# Fitting a helical minibinder to a MORN repeat surface

A surface that mixes aromatic rings with charges of both signs poses an awkward chemical problem. A binder has to cover the rings without stranding the charges, and a side chain that attracts one neighbor may repel the next. The target here, a MORN repeat variant from Candidatus Izimaplasma bacterium HR2, presented such a surface across its strands and loops. All structures and binding verdicts that follow came from computation, not measurement.

Target sequence: MKLKGIDLIGEYTIKYFDDYLEILDENNNRIYYENSYDYWTKREYDECNNEIYFENSDKYWFRKEFDKNNNQIYFEDSDRFWIKREFDKNNNEIYYENSRGIIIGNRPKEVKQYTVAELEKLLNQKIEIIAES

Starting minibinder, 79 residues: MKEKYEKEKKEIEAAMDKLGYTTKEFGEKLEELDGLINQIGGPIFEASSEEEQKERLKLIEQLLKELREIYERLKKKFQ

Predicted complex (target, then binder):
């Protein structure tokens, strides 16, 4: 069977319904959907079964990134819309920023910035800053 | 309050997933909604004024309403 939006290789489960079909991966994640109206979607998942990619027949796509605790830290779509998030050690969202200019919260602690003179005074010694390549 | 909105978001998300269809409008609104809900009771939300907290809750409710309207429109398309 030739699918409108995907070429399949490997092991999959296909479910047929009256007006649409679904294809599942080995973890029962839906990786493909197609209906009788020429609409399709496809999705990709990471090893923790988080959705990391989506695309449909209307040329819309998005992608997501997750941290080690499965918090969503990044979203981007085909319209240049993006969201960045940061979480603390207790998985509380502490920073949110998006491409429409909304910024909420504070970024994680930044290293304090010093001039060389300030740092020499603090350390009571001369220092030299060298470049790395 | 957070649990109420999480439940409502999960319900509309599950309903749309059963349809097997989504749009740019739904996807972007869902992501914005998720961010706002996750902040309830957290450090960002608690640091904001009472007025700001109320405005964020109103925005959450408006996004939920808009997501339901998108769902109902698409549901009719597939009947």
């Amino acid at each position: 069977m030739k699918l409108k939006g995907i070429d399949l290789i490997g092991e999959y489960t296909i479910k047929y319904f009256d007006d649409y079909l679904e294809i599942l991966d080995e973890n029962n994640n839906r990786i493909y959907y197609e209906n009788s109206y020429d609409y399709w979607t496809k999705r990709e998942y990471d090893e923790c079964n988080n959705e990391i990619y989506f695309e449909n027949s209307d040329k819309y796509w998005f992608r997501k990134e997750f941290d080690k605790n499965n918090n969503q830290i990044y979203f981007e779509d085909s319209d240049r819309f993006w969201i960045k998030r940061e979480f603390d050690k207790n998985n509380n969202e502490i920073y949110y920023e998006n491409s429409r200019g909304i910024i909420i919260g504070n970024r994680p602690k930044e290293v304090k910035q010093y001039t060389v003179a300030e740092l020499e005074k603090l350390l009571n010694q001369k220092i030299e800053i060298i470049a790395e390549s | 309050m957070k649990e109420k909105y999480e439940k409502e978001k999960k319900e509309i998300e599950a309903a749309m997933d059963k349809l097997g269809y989504t749009t740019k409008e739904f996807g972007e609104k869902l992501e914005e909604l998720d961010g706002l809900i996750n902040q309830i009771g957290g450090p960002i939300f608690e640091a904001s004024s009472e007025e700001e907290q109320k405005e964020r809750l109103k925005l959450i409710e408006q996004l939920l309403k808009e997501l339901r309207e998108i769902y109902e429109r698409l549901k009719k398309k597939f009947q």

Each mutant was built on the best design so far, called the template, and compared with it. Substitutions always refer to the binder.

## Helix 2 and the loop before it

The first mutant was Y21F+K24Y. The binder's loop residue Y21 had rested on target Y39, while K24 in helix 2 lay against target Y60 and D79, forming a salt bridge with the latter. Predicted binding was reduced, and no reliable pose emerged. Losing the lysine's charge pair may have hurt, but so may losing the hydroxyl at position 21.

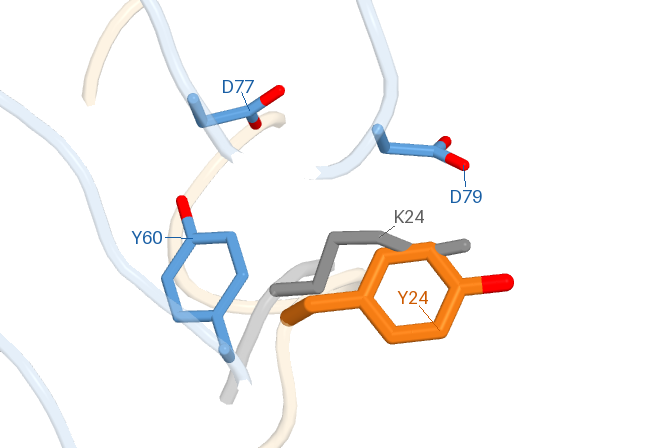
K24Y is shown near target Y60, D77 and D79, with the old side chain gray, the new one orange and target residues blue. These views use one predicted model apiece and draw its polar contacts as dashes; the discussion ignores those that don't recur across predictions.

E31N altered a well-connected residue of helix 2. The glutamate had formed salt bridges with target K64 and R85, hydrogen-bonded to Q72 and the R85 backbone, and leaned on F75. The substitution was predicted to destabilize the complex. The binder could not be placed with confidence, and perhaps a shorter, neutral side chain gave up too much with nothing to compensate.

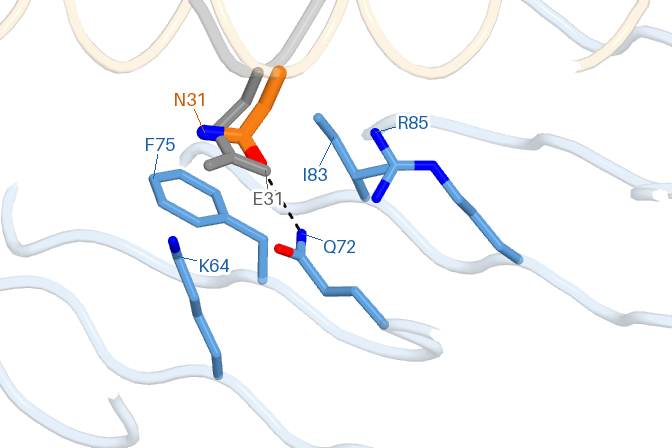
E31N is shown with target K64, Q72, F75, I83 and R85.

E28I+E32S removed two acids from the same helix. E28 had touched target F81 and paired with R100, but also sat close to the like charges of D77 and D79. E32 only grazed target I83, Y96 and R100. The predicted effect was negative. With no dependable pose, neither substitution could be singled out.

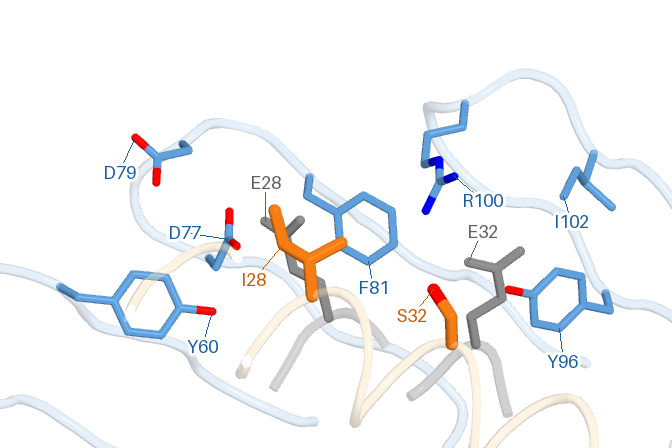
E28I+E32S is shown with target D77, D79, F81, Y96 and R100.

E28R reversed the charge that had lain between the target's two aspartates and R100. Predicted binding was essentially unchanged, and the template was kept. The arginine bridged to target D77 and D79 and still touched F81, but the R100 pairing disappeared, as did the salt bridge from binder E31 to target R85. Gains and losses may have cancelled on this template.

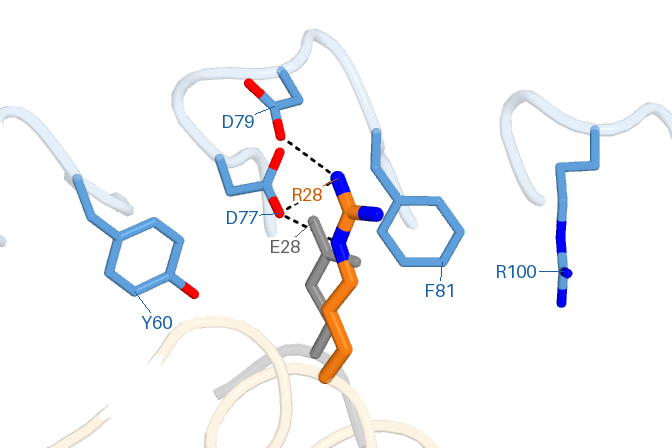
E28R is shown with target Y60, D77, D79, F81 and R100.

E32I put a hydrophobic side chain in place of the glutamate that skimmed target I83, Y96 and R100. The predicted effect was neutral. Isoleucine settled against target F81, but this extra packing apparently offered too little to displace the template.

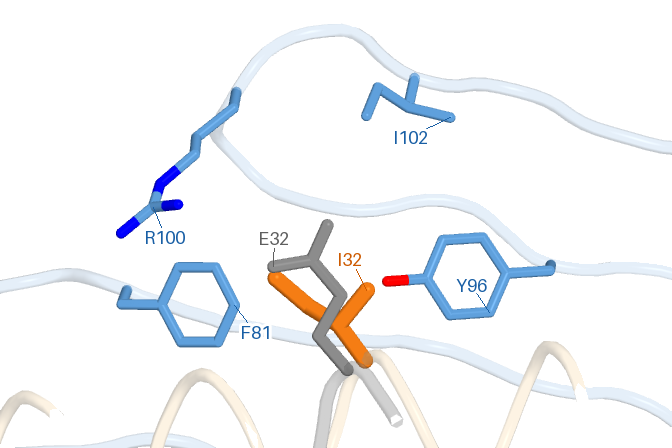
E32I is shown with target F81, Y96, R100 and I102.

E31Q kept the length of the glutamate that had paired with target K64 and R85 but removed its charge. Predicted binding stayed about level, so the starting design remained the template. Glutamine retained the hydrogen bond to target Q72 and packed against F75 and I83. Since both salt bridges vanished at no evident cost, hydrogen bonding and packing seemed to matter more here than charge.

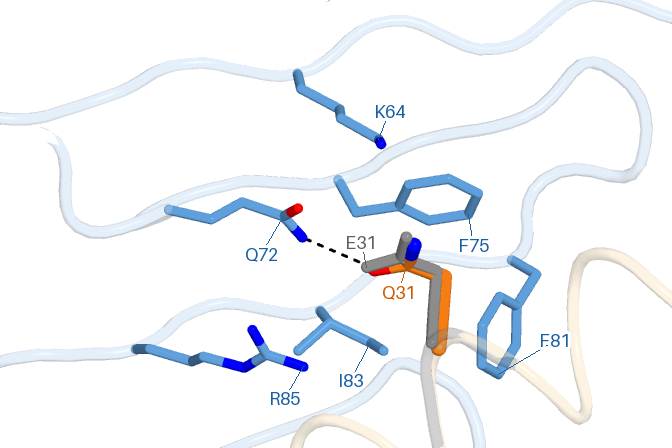
E31Q is shown with target K64, Q72, F75, I83 and R85.

In G27S+Q53R, the helix 2 glycine had only brushed target Y60, and Q53 in helix 4 had no lasting contact with the target. The pair was predicted to stabilize the complex and became the template. S27 nestled against target Y60 and F62, R53 made no steady contact, and binder E31 lost its salt bridge to target R85. Filling a small gap beside two rings was the likelier explanation, although serine was never tested alone.

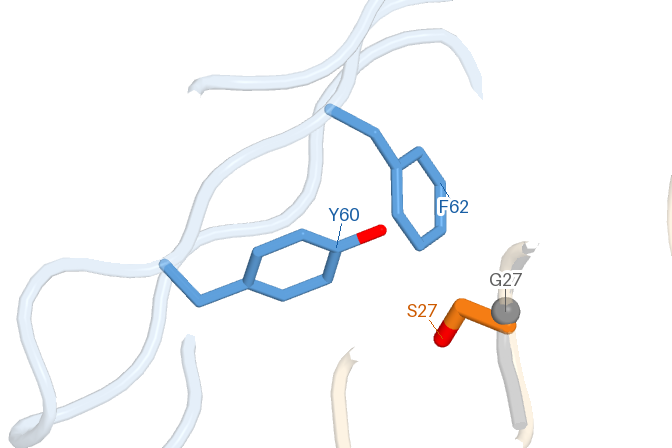
G27S is shown with target Y60 and F62.

E28D+D34E shortened one acid and lengthened another. E28 had lain on target F81 amid D77, D79 and R100, and D34 had formed a salt bridge with target R85. Predicted binding was sharply reduced, with no credible pose. Both charges were conserved, which suggested that reach or helix stability mattered at one or both positions.

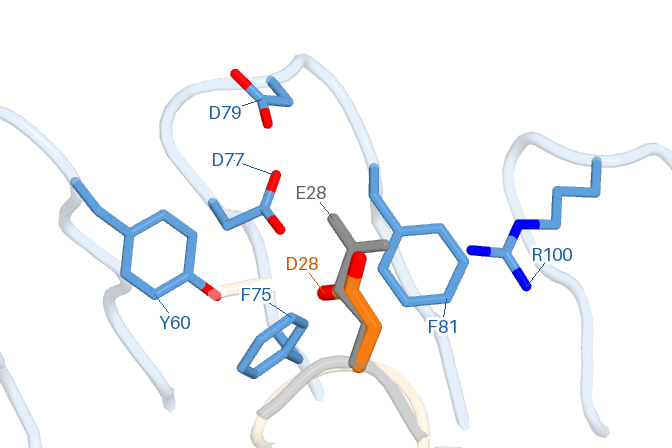
E28D is shown with target Y60, D77, D79, F81 and R100.

## The binder's loops and their neighbors

T22E changed a loop threonine that had rested on target F54 and made a backbone hydrogen bond with Y39. Predicted binding was improved, and the mutant was carried forward. Glutamate kept both contacts and added a salt bridge to target R43 and a backbone hydrogen bond with N56. Reaching the unpaired arginine probably explained the gain, which came even though binder E32 slipped off target F81.

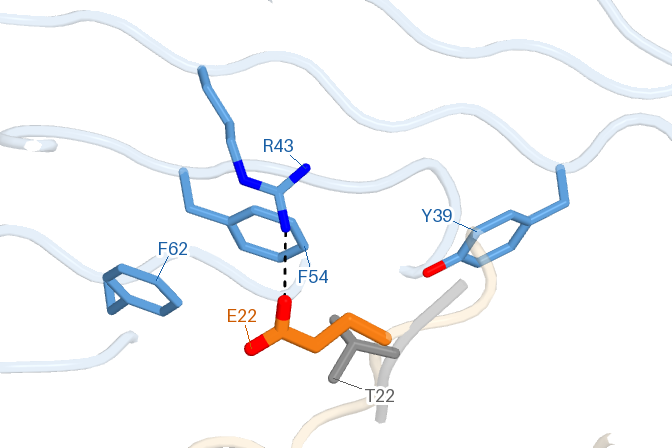
T22E is shown with target Y39, R43, F54 and F62.

L19I+E22D+P43N spanned three segments of the binder. L19 in helix 1 had only skimmed target Y33, E22 had paired with target R43, and P43 in helix 3 had packed against target N92. The predicted effect was strongly negative. I19 and D22 reproduced their predecessors' contacts, but N43 merely grazed target D88 and N92, and binder D17 lost its backbone hydrogen bond to target R30. Losing the proline's packing and rigidity was one possible cause among the three.

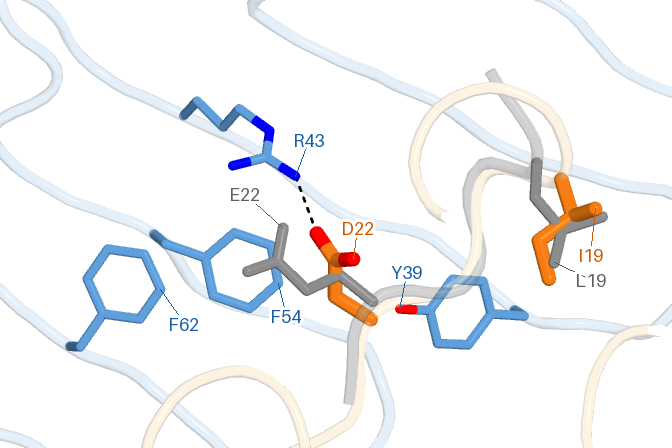
The E22D and L19I substitutions are shown with target Y39, R43, F54 and F62.

G20S+E31I combined a loop change with one in helix 2. G20 had lightly touched target R30, Y33, Y39 and T41, while E31 engaged K64, Q72, F75 and the R85 backbone. This mutant was predicted to destabilize the complex. S20 gained a hydrogen bond to target R30 and packing on Y33. I31 lay against target F75 and I83 and kept the backbone bond, but lost K64 and Q72. Because glutamine had done without K64, the missing Q72 bond was the stronger suspect, though the loop may also have needed glycine's flexibility.

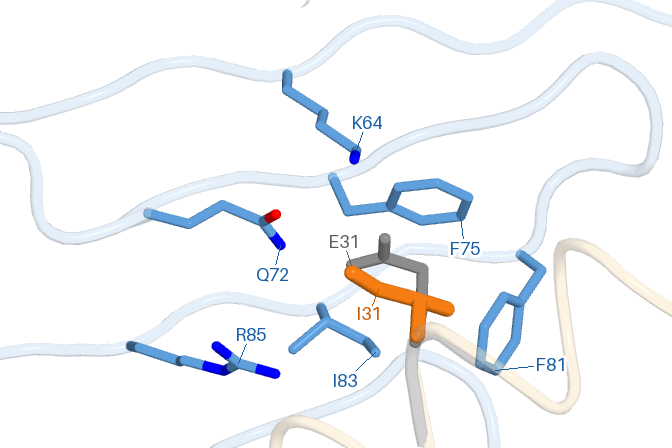
E31I is shown with target K64, Q72, F75, I83 and R85.

## Helix 2 across the target's strands

E31D took one methylene from the glutamate that had reached target K64, Q72 and F75. Predicted binding was greatly reduced, and the model gave no trustworthy pose. Keeping the charge was not sufficient. A short carboxylate may have been held against the target's nonpolar side chains without reaching a partner.

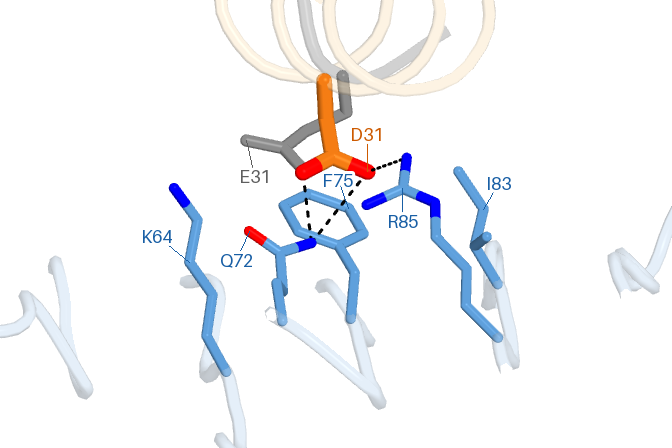
E31D is shown with target K64, Q72, F75, I83 and R85.

K24L+D34P replaced two salt-bridging residues, K24 having paired with target D79 and D34 with target R85. The mutant was predicted to destabilize the complex severely. Leucine still packed on target Y60 and D79 but could not pair with the acid, and proline hardly met R85 or E93. Binder E32 regained target F81, while binder I44 lost target E93 and Y95. Besides the two missing bridges, a proline within helix 2 probably distorted the backbone.

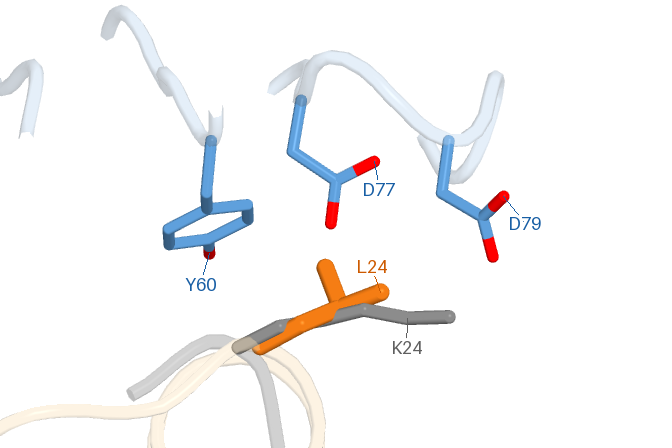
K24L is shown with target Y60, D77 and D79.

In Y21E+S27V+E31D, the tyrosine had lain against target Y33, N35 and Y39, hydrogen-bonding to N35. S27 had touched target Y60 and F62, and E31 had engaged K64, Q72 and F75. Predicted binding was again much reduced, with no reliable placement. E31D alone had caused a large loss, so little could be learned about its companions.

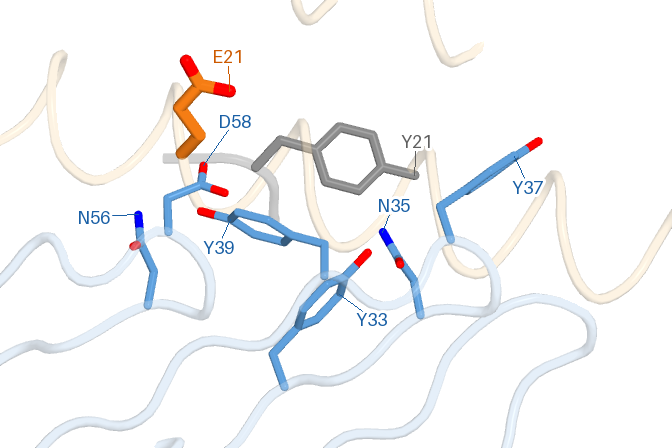
Y21E, overlaid on the earlier design's pose, is shown with target Y33, N35, Y37 and Y39.

E28R was then made on the template carrying T22E, G27S and Q53R, where E28 still paired with target R100 and crowded D77 and D79. The predicted effect was positive, and this mutant became the template. Arginine bridged to both aspartates and packed on target F81, despite lying near the like charge of R100. Binder Y21 gained packing on target W40 and T41 and a hydrogen bond to N56, while E22 lost its backbone bond with target Y39. Two attractions plausibly outweighed one repulsion, but the earlier neutral result showed that the benefit depended on the rest of the binder.

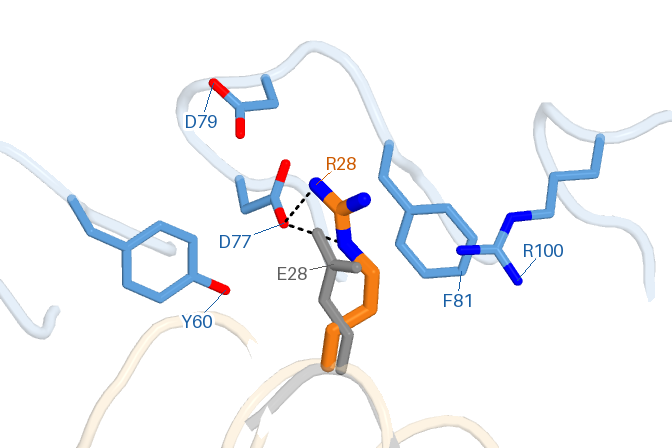
E28R is shown with target Y60, D77, D79, F81 and R100.

E31N+G35A+Q39I changed successive turns of helix 2. E31 had bridged to target K64 and R85 and contacted Q72 and F75. G35 had only brushed target R85 and E93, and Q39 had made glancing contact with target E93, Y96 and I104. Predicted binding was improved, and all three were carried forward.

N31 lost the salt bridges but held target Q72 and F75, A35 packed on R85 and Y96, and I39 packed on E93. Binder N38 also met target E93, and E22 recovered its bond with target Y39, while Y21 gave up its recent gains. Since E31N alone had been unfavorable in the starting design, the added packing and alanine's preference for helices may have compensated for it.

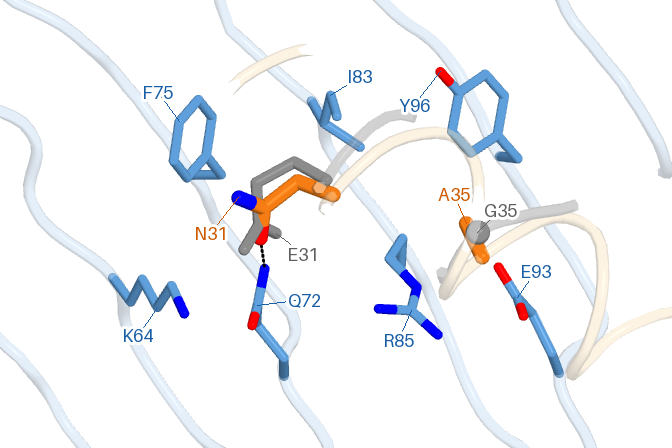
The E31N and G35A substitutions are shown with target Q72, F75, R85, E93 and Y96.

E32P+A35V+N38S altered the same stretch. E32 had touched target F81 and paired with R100, A35 had lain on R85 and Y96, and N38 had both packed against and hydrogen-bonded to E93. The predicted effect was heavily negative, so the template stood. P32 made no steady contact, V35 kept alanine's partners, and S38 retained only the hydrogen bond. Farther away, binder K24 lost its packing on target D79, Y21 met target Y33, and E22 moved against target F62 and near the like charge of E51. Disruption of the helix by proline was a likely cause, though it was not isolated.

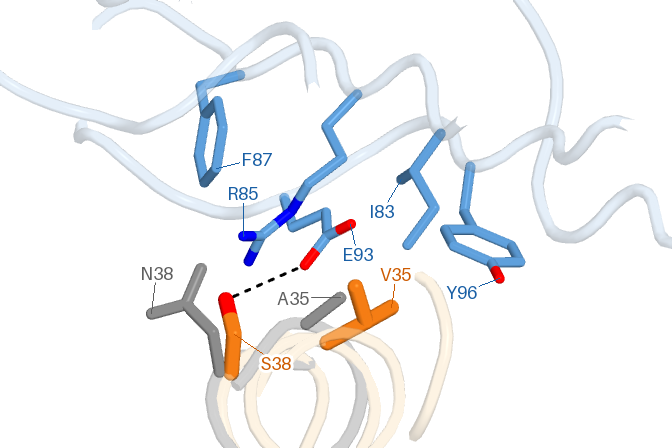
The A35V and N38S substitutions are shown with target I83, R85, F87, E93 and Y96.

## The whole interface

The best design carried T22E+G27S+E28R+E31N+G35A+Q39I+Q53R. Its interface was modelled with confidence, and its predicted binding was greatly improved over the start.

Final sequence: MKEKYEKEKKEIEAAMDKLGYETKEFSRKLNELDALINIIGGPIFEASSEEERKERLKLIEQLLKELREIYERLKKKFQ

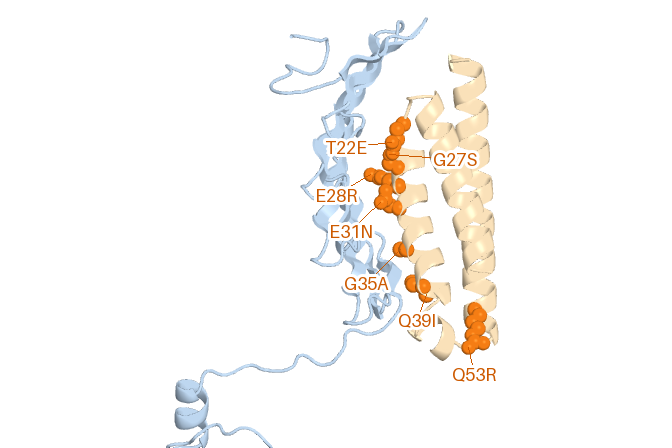
The final complex is shown with the target pale blue, the binder pale orange and side chains that differ from the start as orange spheres.

The predictions favored an unbroken helix 2 with charges matched to their local partners. On the binder, that meant an acid at 22 for target R43, lysine at 24 for D79, arginine at 28 for D77 and F81, and acids at 32 and 34 for R100 and R85. Position 31 was best served by a polar side chain contacting target Q72 and F75. It needed no charge, although asparagine was favored only alongside other substitutions.

The favored designs also filled small gaps, with serine at 27 against target Y60 and F62, alanine at 35 against R85 and Y96, and isoleucine at 39 joining N38 against E93. Around this core, binder D17 held target R30, Y21 lay on Y39, P43 on N92, I44 on I94, I104 and G105, and F78 on Y37.

The clearest thing to avoid was aspartate at 31. Predicted binding also fell in every mutant that put proline into helix 2, removed the lysine at 24, or shortened the acid at 22 or 28, though each of those changes came with others.